# Editing a minibinder against a bacterial EpsI domain protein

A tyrosine on a target helix offers a binder both an aromatic ring to lean on and a hydroxyl to hydrogen-bond with. It belongs to a bacterial methanolan biosynthesis EpsI domain-containing protein, paired here with a 65-residue minibinder.

Target sequence: MTIGPWTGTTSTFDQKVYDILGVEDSILASYETPDGRDVQLYVGFYQSQKEGDLIHSPKNCMPGSGWNILRSSIEPVDVGQNNNGKNINVIKLILVKDSQKQVVLYWFQSRGRIISSEYMQKIWLVIDSITKHRTDGSFVRLISPVVENEDKTLEILKDFTKQIYPYLNEYIPS

Starting binder: QGVRAYEQVFQVPPGEYLYVYVLLLPDGRLYIFVFIKNENTPESELENFRREFRETFRRLRREHQ

Backbone model:
Amino acid sequence: MTIGPWTGTTSTFDQKVYDILGVEDSILASYETPDGRDVQLYVGFYQSQKEGDLIHSPKNCMPGSGWNILRSSIEPVDVGQNNNGKNINVIKLILVKDSQKQVVLYWFQSRGRIISSEYMQKIWLVIDSITKHRTDGSFVRLISPVVENEDKTLEILKDFTKQIYPYLNEYIPS
Amino acid sequence: QGVRAYEQVFQVPPGEYLYVYVLLLPDGRLYIFVFIKNENTPESELENFRREFRETFRRLRREHQ
């Protein structure tokens, strides 16, 4: 799949991973440009989340995979003329494992909302379950390795986000 | 019984608990009460939060019976 300068290849996790994640459907894709930029995209579609459901946040899963979180922050991202011309806010992580660093952007997306707080994600889940009788949701994660520095890697991720945002809205239920 | 009450508790990484209480009024309005608890949070604070919720619930039920 091609999105602007990005060429994507899809893949899958092992079935055991999908069973643990409990997702209804997912997209795992690696995108690259001719000049060597790389982004991994994961989109998870959750059928329902109720009391006691496992939380599959990168803040939980990445340390279990040997990555240490150096920093966590909220990052505004320009999505062009989408989202009524306003930036979206996403969660940014800086990860390190051995001598390797990665930048992660992730957010929750449900019923037209971009949610960058794990607390607010749960609160909206409760509200929507009461008012809309829905507990489905989506999770978006972007990862890129740090090659030059964190700021350049962040620029790569922001550019990719801007390119994919309209396609994500087409696939994610509103 | 025109006012309905809901409670849900979540574990939120790295080790906090999120208590979400909701009152749904007959006209569709919501009152939302949120409490975050970690290991250093005195139990009395959670008790105070739950008491405020119960008092609000009773008041709204009287107003909308």

Every structure here is predicted, and every binding outcome is computed from those structures rather than measured.

The tyrosine is target Tyr119, followed along a helical surface by Lys122, Ile123, Val126, Ile127, Ile130 and Thr131. Nearby lie target Asn60 and a loop running from Glu51 to Ile55. The binder lays three strands across this site. Each variant edits the best design so far, initially the starting binder.

## Phe10 to Ile and Val22 to Glu

Our model estimates that Phe10 to Ile with Val22 to Glu greatly diminishes binding. Binder Phe10, on strand 1, originally rests against target Lys122, Leu125 and Val126, and Val22, on strand 2, against target Ile130. The variant cannot be placed reliably. Losing the ring or putting a charge against a nonpolar surface could each be responsible.

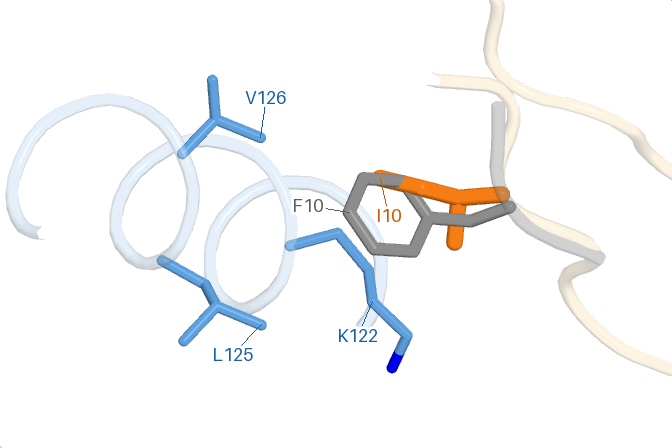
Phe10 to Ile is overlaid on the earlier pose, with the old side chain gray, the new one orange, and target Lys122, Leu125 and Val126 blue. In every panel, a dashed line is a polar contact in that particular model; the text goes by what most predictions agree on, which may be fewer bonds.

## Gln8 to Asn and Pro13 to Gln

We score Gln8 to Asn with Pro13 to Gln, and the verdict is a predicted gain. On strand 1, Asn8 keeps target Val126 but leaves Glu51, while Gln13 only grazes target Asn60, where the proline rested. Between them, binder Gln11 gains contact with target Leu54 and a backbone-to-backbone hydrogen bond with Ile55, which binder Val12 now also touches. Removing proline's constraint may let the strand settle against the loop. Both edits carry forward.

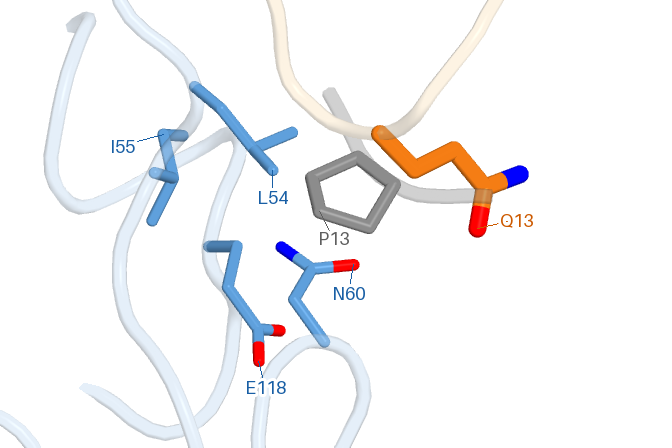
Pro13 to Gln is shown with target Leu54, Ile55, Asn60 and Glu118.

## Val9 to Ala and Leu18 to Asn

For predicted binding, Val9 to Ala with Leu18 to Asn is very harmful, and no dependable complex emerges. Binder Val9 hardly reaches the target, whereas Leu18, on strand 2, lies against target Tyr119 and Lys122. A polar amide in that spot is the likelier cause.

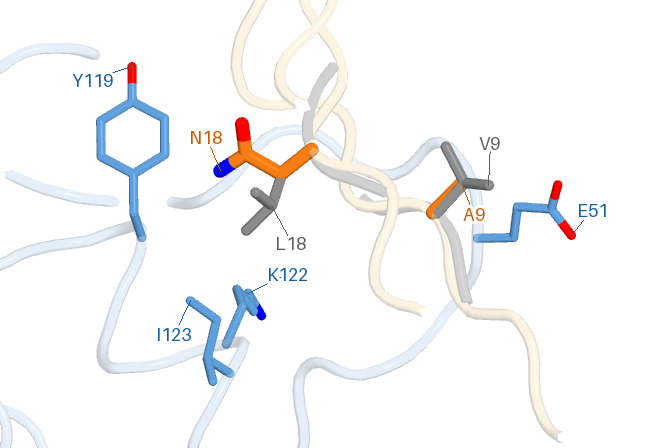
Leu18 to Asn and Val9 to Ala are overlaid on the earlier pose near target Glu51, Tyr119 and Lys122.

## Phe10 to Leu and Glu16 to Tyr

Engineered into the best design so far, Phe10 to Leu and Glu16 to Tyr sharply loosen modelled binding. Leu10 still meets target Lys122 and Val126, but Tyr16, on strand 2, loses glutamate's hydrogen bond and packing with target Tyr119. Binder Gln11 and Val12 also release target Ile55, so the damage may lie partly at the loop.

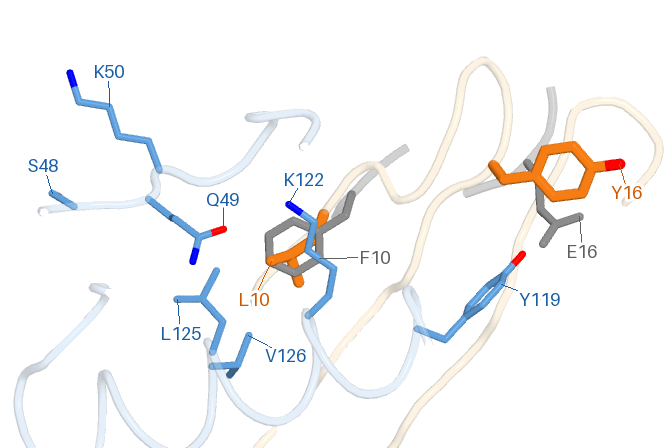
Phe10 to Leu and Glu16 to Tyr appear with target Tyr119, Lys122, Leu125 and Val126.

## Leu30 to Asp and Val34 to Met

Our model estimates that Leu30 to Asp with Val34 to Met severely weakens binding. These strand 3 positions previously touch target Thr131 and Ile123, respectively, and the variant's placement is uncertain. Aspartate is costly to remove from water, and methionine may crowd a space that fits valine.

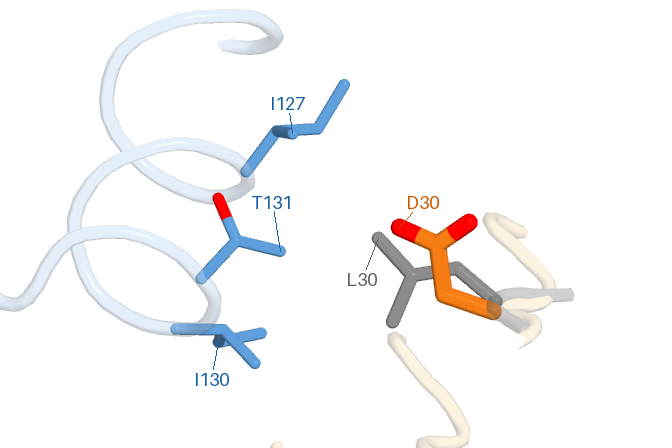
Leu30 to Asp is overlaid on the earlier pose beside target Ile127, Ile130 and Thr131.

## Glu16 to Asp and Leu24 to Ser

We score Glu16 to Asp with Leu24 to Ser, and the computed verdict is neutral. The shorter Asp16 loses the hydrogen bond to target Tyr119, suggesting that this bond is dispensable. Ser24, like the leucine before it on strand 2, only brushes target Ile130. Neither edit is kept.

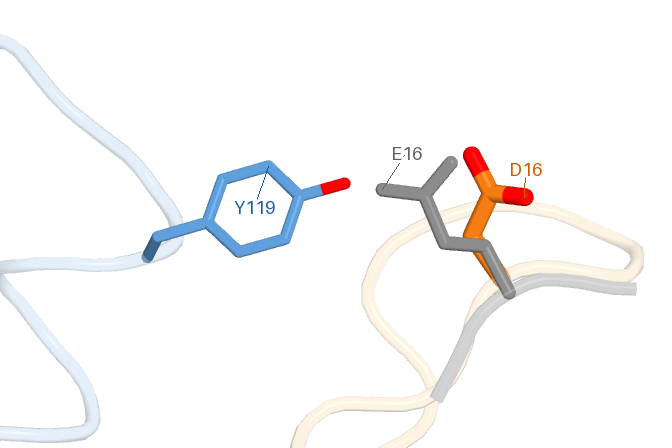
Glu16 to Asp is shown beside target Tyr119.

## Glu16 to Ile and Ile32 to Tyr

For predicted binding, Glu16 to Ile with Ile32 to Tyr is highly damaging, leaving no trustworthy bound arrangement. Ile16 cannot replace glutamate's hydrogen bond to target Tyr119, but the previous variant tolerates that loss. Suspicion therefore leans toward strand 3, where a bulky tyrosine replaces the isoleucine fitted against target Ile127.

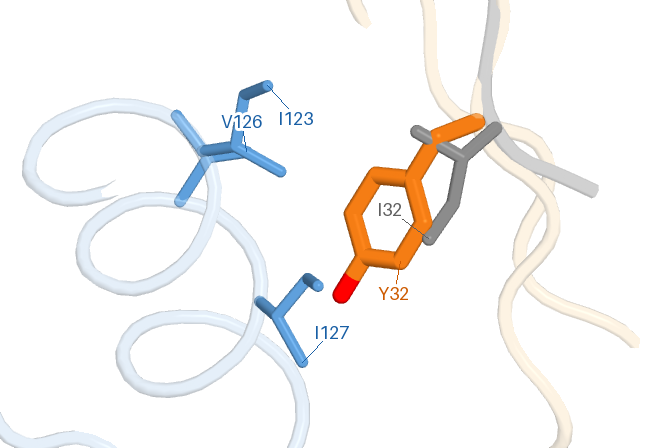
Ile32 to Tyr is overlaid on the earlier pose with target Ile123, Val126 and Ile127.

## Asn8 to His and Arg50 to Lys

Built into the best design so far, Asn8 to His and Arg50 to Lys roughly preserve predicted binding. His8 keeps target Val126 and adds packing and a hydrogen bond with Glu51, while binder position 50, on a helix, has no lasting target contact either way. The new bond may merely replace one with water. Neither edit is kept.

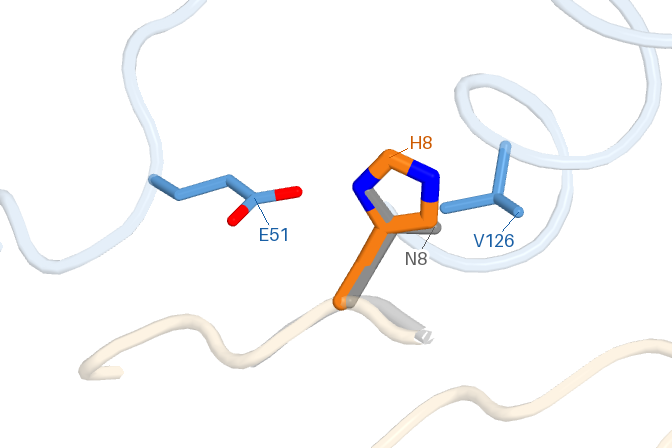
Asn8 to His appears with target Glu51 and Val126.

## Leu30 to His and Ile36 to Val

Our model estimates that Leu30 to His with Ile36 to Val greatly reduces binding. His30 still meets target Thr131, though with a more polar side chain. The smaller Val36, also on strand 3, nearly loses target Tyr119. Strand 1 lets go of target Ile55 too, suggesting that edits can shift the whole sheet.

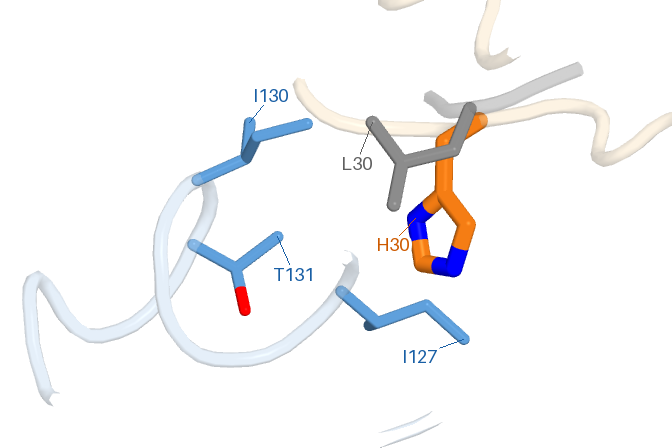
Leu30 to His is shown with target Ile127, Ile130 and Thr131.

## Gln11 to Thr and Val12 to Ala

We score Gln11 to Thr with Val12 to Ala, and the verdict is a predicted loss. Thr11 retains target Leu54 but loses the backbone bond to Ile55. Ala12 retains target Tyr119 but gives up Ile55 and a backbone hydrogen bond to Asn60. A lone methyl group may be too small to seat this stretch.

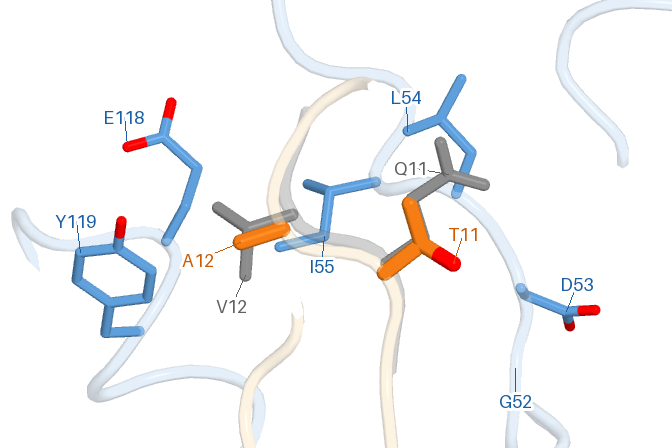
Gln11 to Thr and Val12 to Ala appear with target Leu54, Ile55 and Tyr119.

## Asn8 to Gln and Gln13 to Glu

For modelled binding, Asn8 to Gln with Gln13 to Glu is harmful. The restored Gln8 regains target Glu51, and position 13 remains at the fringe. However, binder Gln11 and Val12 lose their hold on target Ile55, which seems to matter more than reaching Glu51.

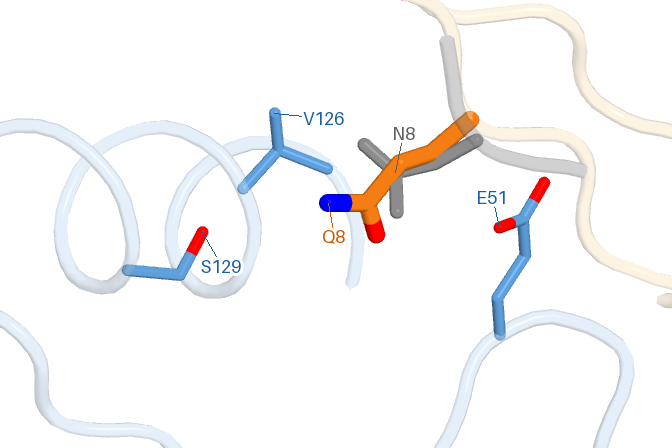
Asn8 to Gln is shown with target Glu51, Val126 and Ser129.

## Pro14 to Trp and Leu18 to Trp

Engineered into the best design so far, Pro14 to Trp and Leu18 to Trp drastically loosen predicted binding, with no convincing placement. Binder Pro14, in a loop, only skims target Leu54 and Asn60, but may help shape the turn. At position 18, tryptophan may overfill leucine's place against target Tyr119 and Lys122.

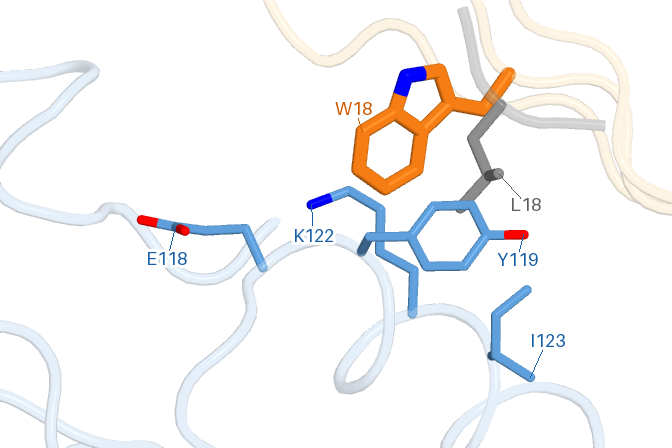
Leu18 to Trp is overlaid on the earlier pose near target Tyr119, Lys122 and Ile123.

## Leu18 to Met and Val22 to Leu

Our model estimates that Leu18 to Met with Val22 to Leu strongly diminishes binding. Met18 keeps leucine's partners, and Leu22 reaches target Val126 as well as Ile130. Yet binder Val12, Glu16 and Leu30 lose packing against target Ile55, Tyr119 and Thr131, respectively. Longer side chains may prop the sheet away from the helix.

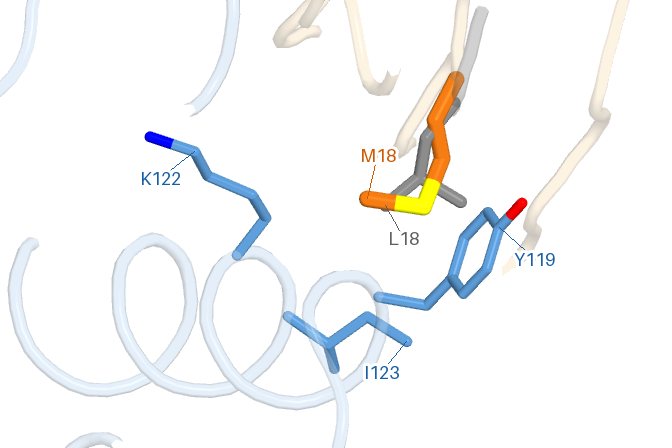
Leu18 to Met appears with target Tyr119, Lys122 and Ile123.

## Val12 to Thr and Ile36 to Leu

We score Val12 to Thr with Ile36 to Leu, and the predicted verdict is little change. Thr12 loses target Ile55 but keeps Tyr119 and the backbone bond to Asn60. Leu36 still meets target Tyr119. Similar sizes probably preserve the fit, and new contacts from binder Phe10 and Val20 may compensate. Neither edit is kept.

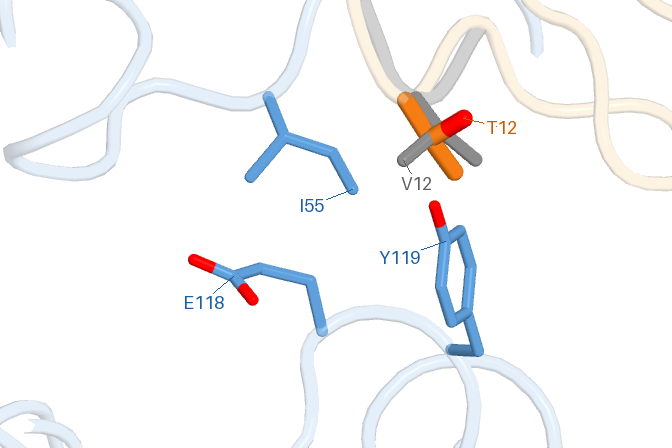
Val12 to Thr is shown with target Ile55, Glu118 and Tyr119.

## Gln11 to Leu and Leu18 to Glu

For computed binding, Gln11 to Leu with Leu18 to Glu is very harmful. Leu11 touches target Leu54 but lacks the backbone bond to Ile55. Glu18 keeps target Tyr119 and loses Lys122 despite their opposite charges. That lysine may serve here mainly as a hydrocarbon surface.

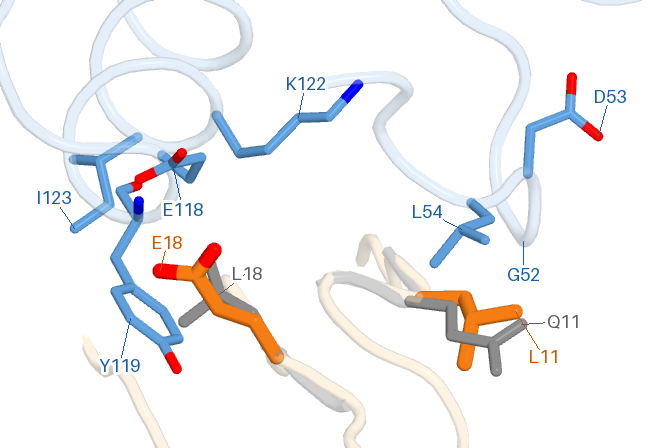
Gln11 to Leu and Leu18 to Glu appear with target Leu54, Tyr119 and Lys122.

## Val20 to Leu and Leu30 to Ile

Introduced into the best design so far, Val20 to Leu and Leu30 to Ile greatly loosen predicted binding. On strand 2, Leu20 adds target Lys122 and Ile123 to valine's contact with Val126. Meanwhile binder Val34 loses target Ile123, and binder Ile30 scarcely reaches target Thr131. Extra bulk at the centre may displace its neighbours.

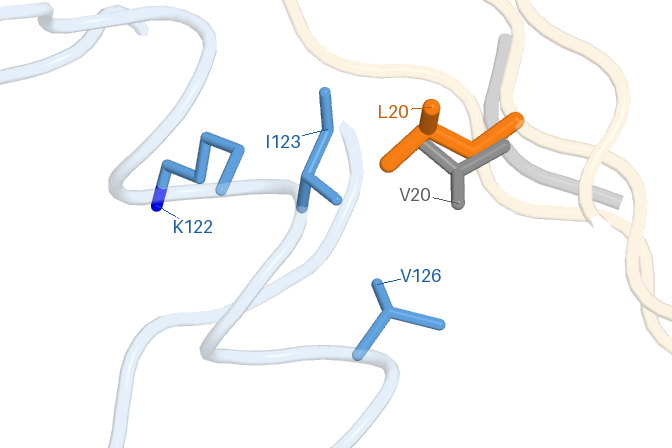
Val20 to Leu is shown with target Lys122, Ile123 and Val126.

## Val12 to Met and Gly15 to His

Our model estimates that Val12 to Met with Gly15 to His boosts binding. Met12 keeps target Ile55, Tyr119 and the backbone bond to Asn60, and extends to target Glu118 and Lys122. Binder position 15, in a loop, makes no persistent contact before or after. Methionine's flexible reach is the likelier explanation, although it is not tested alone. Both edits carry forward.

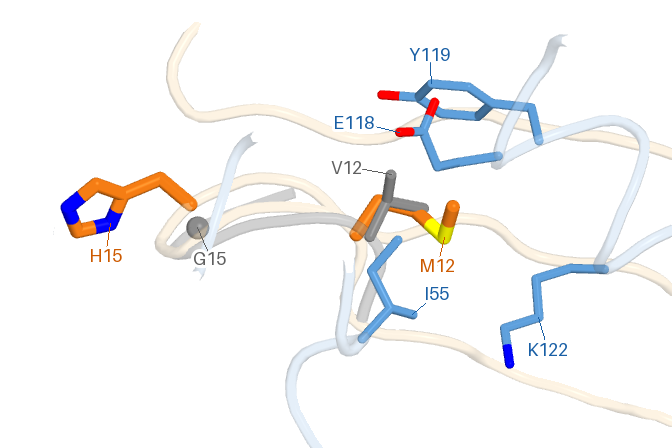
Val12 to Met and Gly15 to His appear with target Ile55, Glu118, Tyr119 and Lys122.

## Asn8 to Phe and Met12 to Gln

We score Asn8 to Phe with Met12 to Gln, and the verdict is a large predicted loss. Phe8 adds target Ile130 to Val126. Gln12 hydrogen-bonds to target Lys122 but abandons Ile55, Glu118 and Asn60, and binder Gln11 loses its backbone bond. Glutamine is about as long as methionine, so nonpolar character may matter as well as reach.

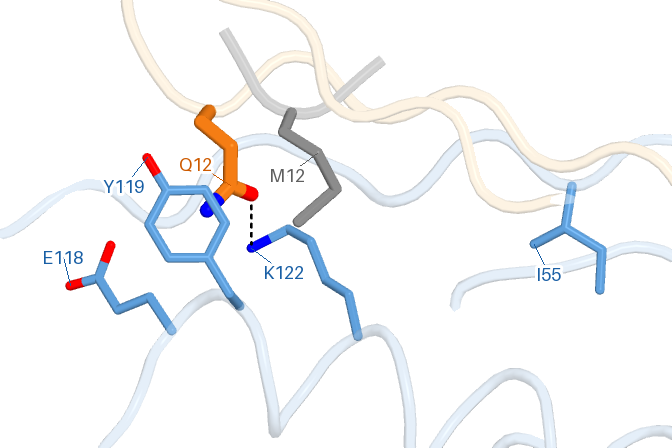
Met12 to Gln is shown with target Ile55, Glu118, Tyr119 and Lys122.

## Asn8 to Asp and Leu30 to Phe

For predicted binding, Asn8 to Asp with Leu30 to Phe is harmful. Asp8 still touches target Val126 but brings a negative charge close to target Glu51, which probably repels it. Phe30 keeps leucine's contacts with target Ile127 and Thr131, so the contacts reveal no cost there.

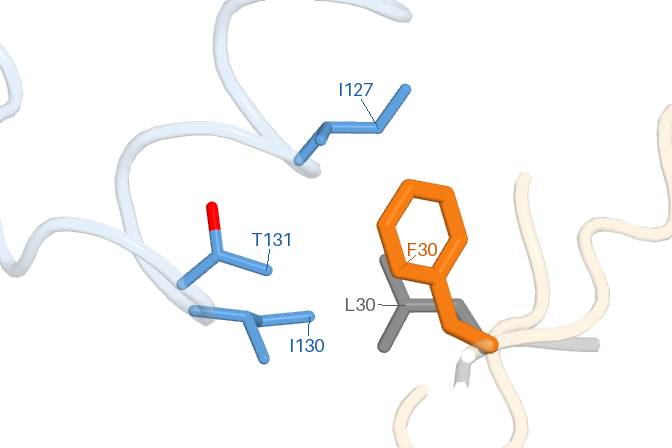
Leu30 to Phe appears with target Ile127, Ile130 and Thr131.

## What this target wants from a binder

The best design overall carries Gln8 to Asn, Val12 to Met, Pro13 to Gln and Gly15 to His. It has a confidently modelled interface and is predicted to bind better than the start.

Final binder: QGVRAYENVFQMQPHEYLYVYVLLLPDGRLYIFVFIKNENTPESELENFRREFRETFRRLRREHQ

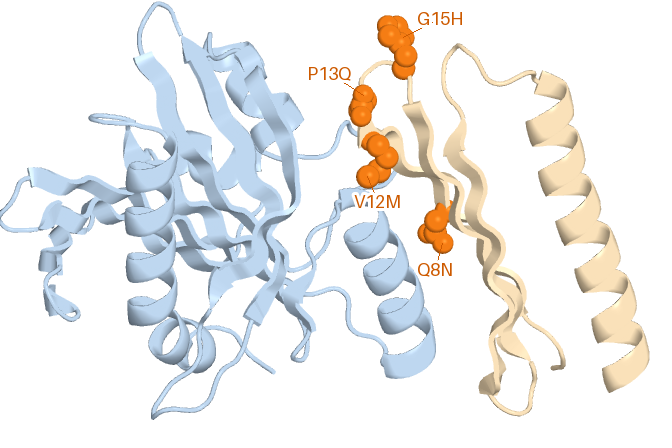
The final complex shows the target in pale blue, the binder in pale orange, and side chains that differ from the start as orange spheres.

The predictions favor a binder whose strand 1 lies against the target loop. Every variant that loses the backbone bond between binder Gln11 and target Ile55 fares worse. The favored strand has methionine at position 12, bridging loop and helix, glutamine at 13, and an uncharged polar residue at 8, either asparagine or histidine.

Across the helix, they favor closely sized nonpolar side chains. Binder Leu18 and Ile36 cover target Tyr119, binder Phe10 and Val20 cover target Val126, and binder Val34 meets target Ile123. Further along, binder Leu30 and Ile32 meet target Ile127, while binder Tyr6, Val22 and Leu24 meet target Ile130. Binder positions 16 and 24 tolerate aspartate and serine, respectively.

Because the edits come in pairs, rules for single positions remain inferences. Still, the predictions argue against replacing binder Leu18 or Leu30, adding charge or bulk to the middle of the sheet, and placing an acid beside target Glu51.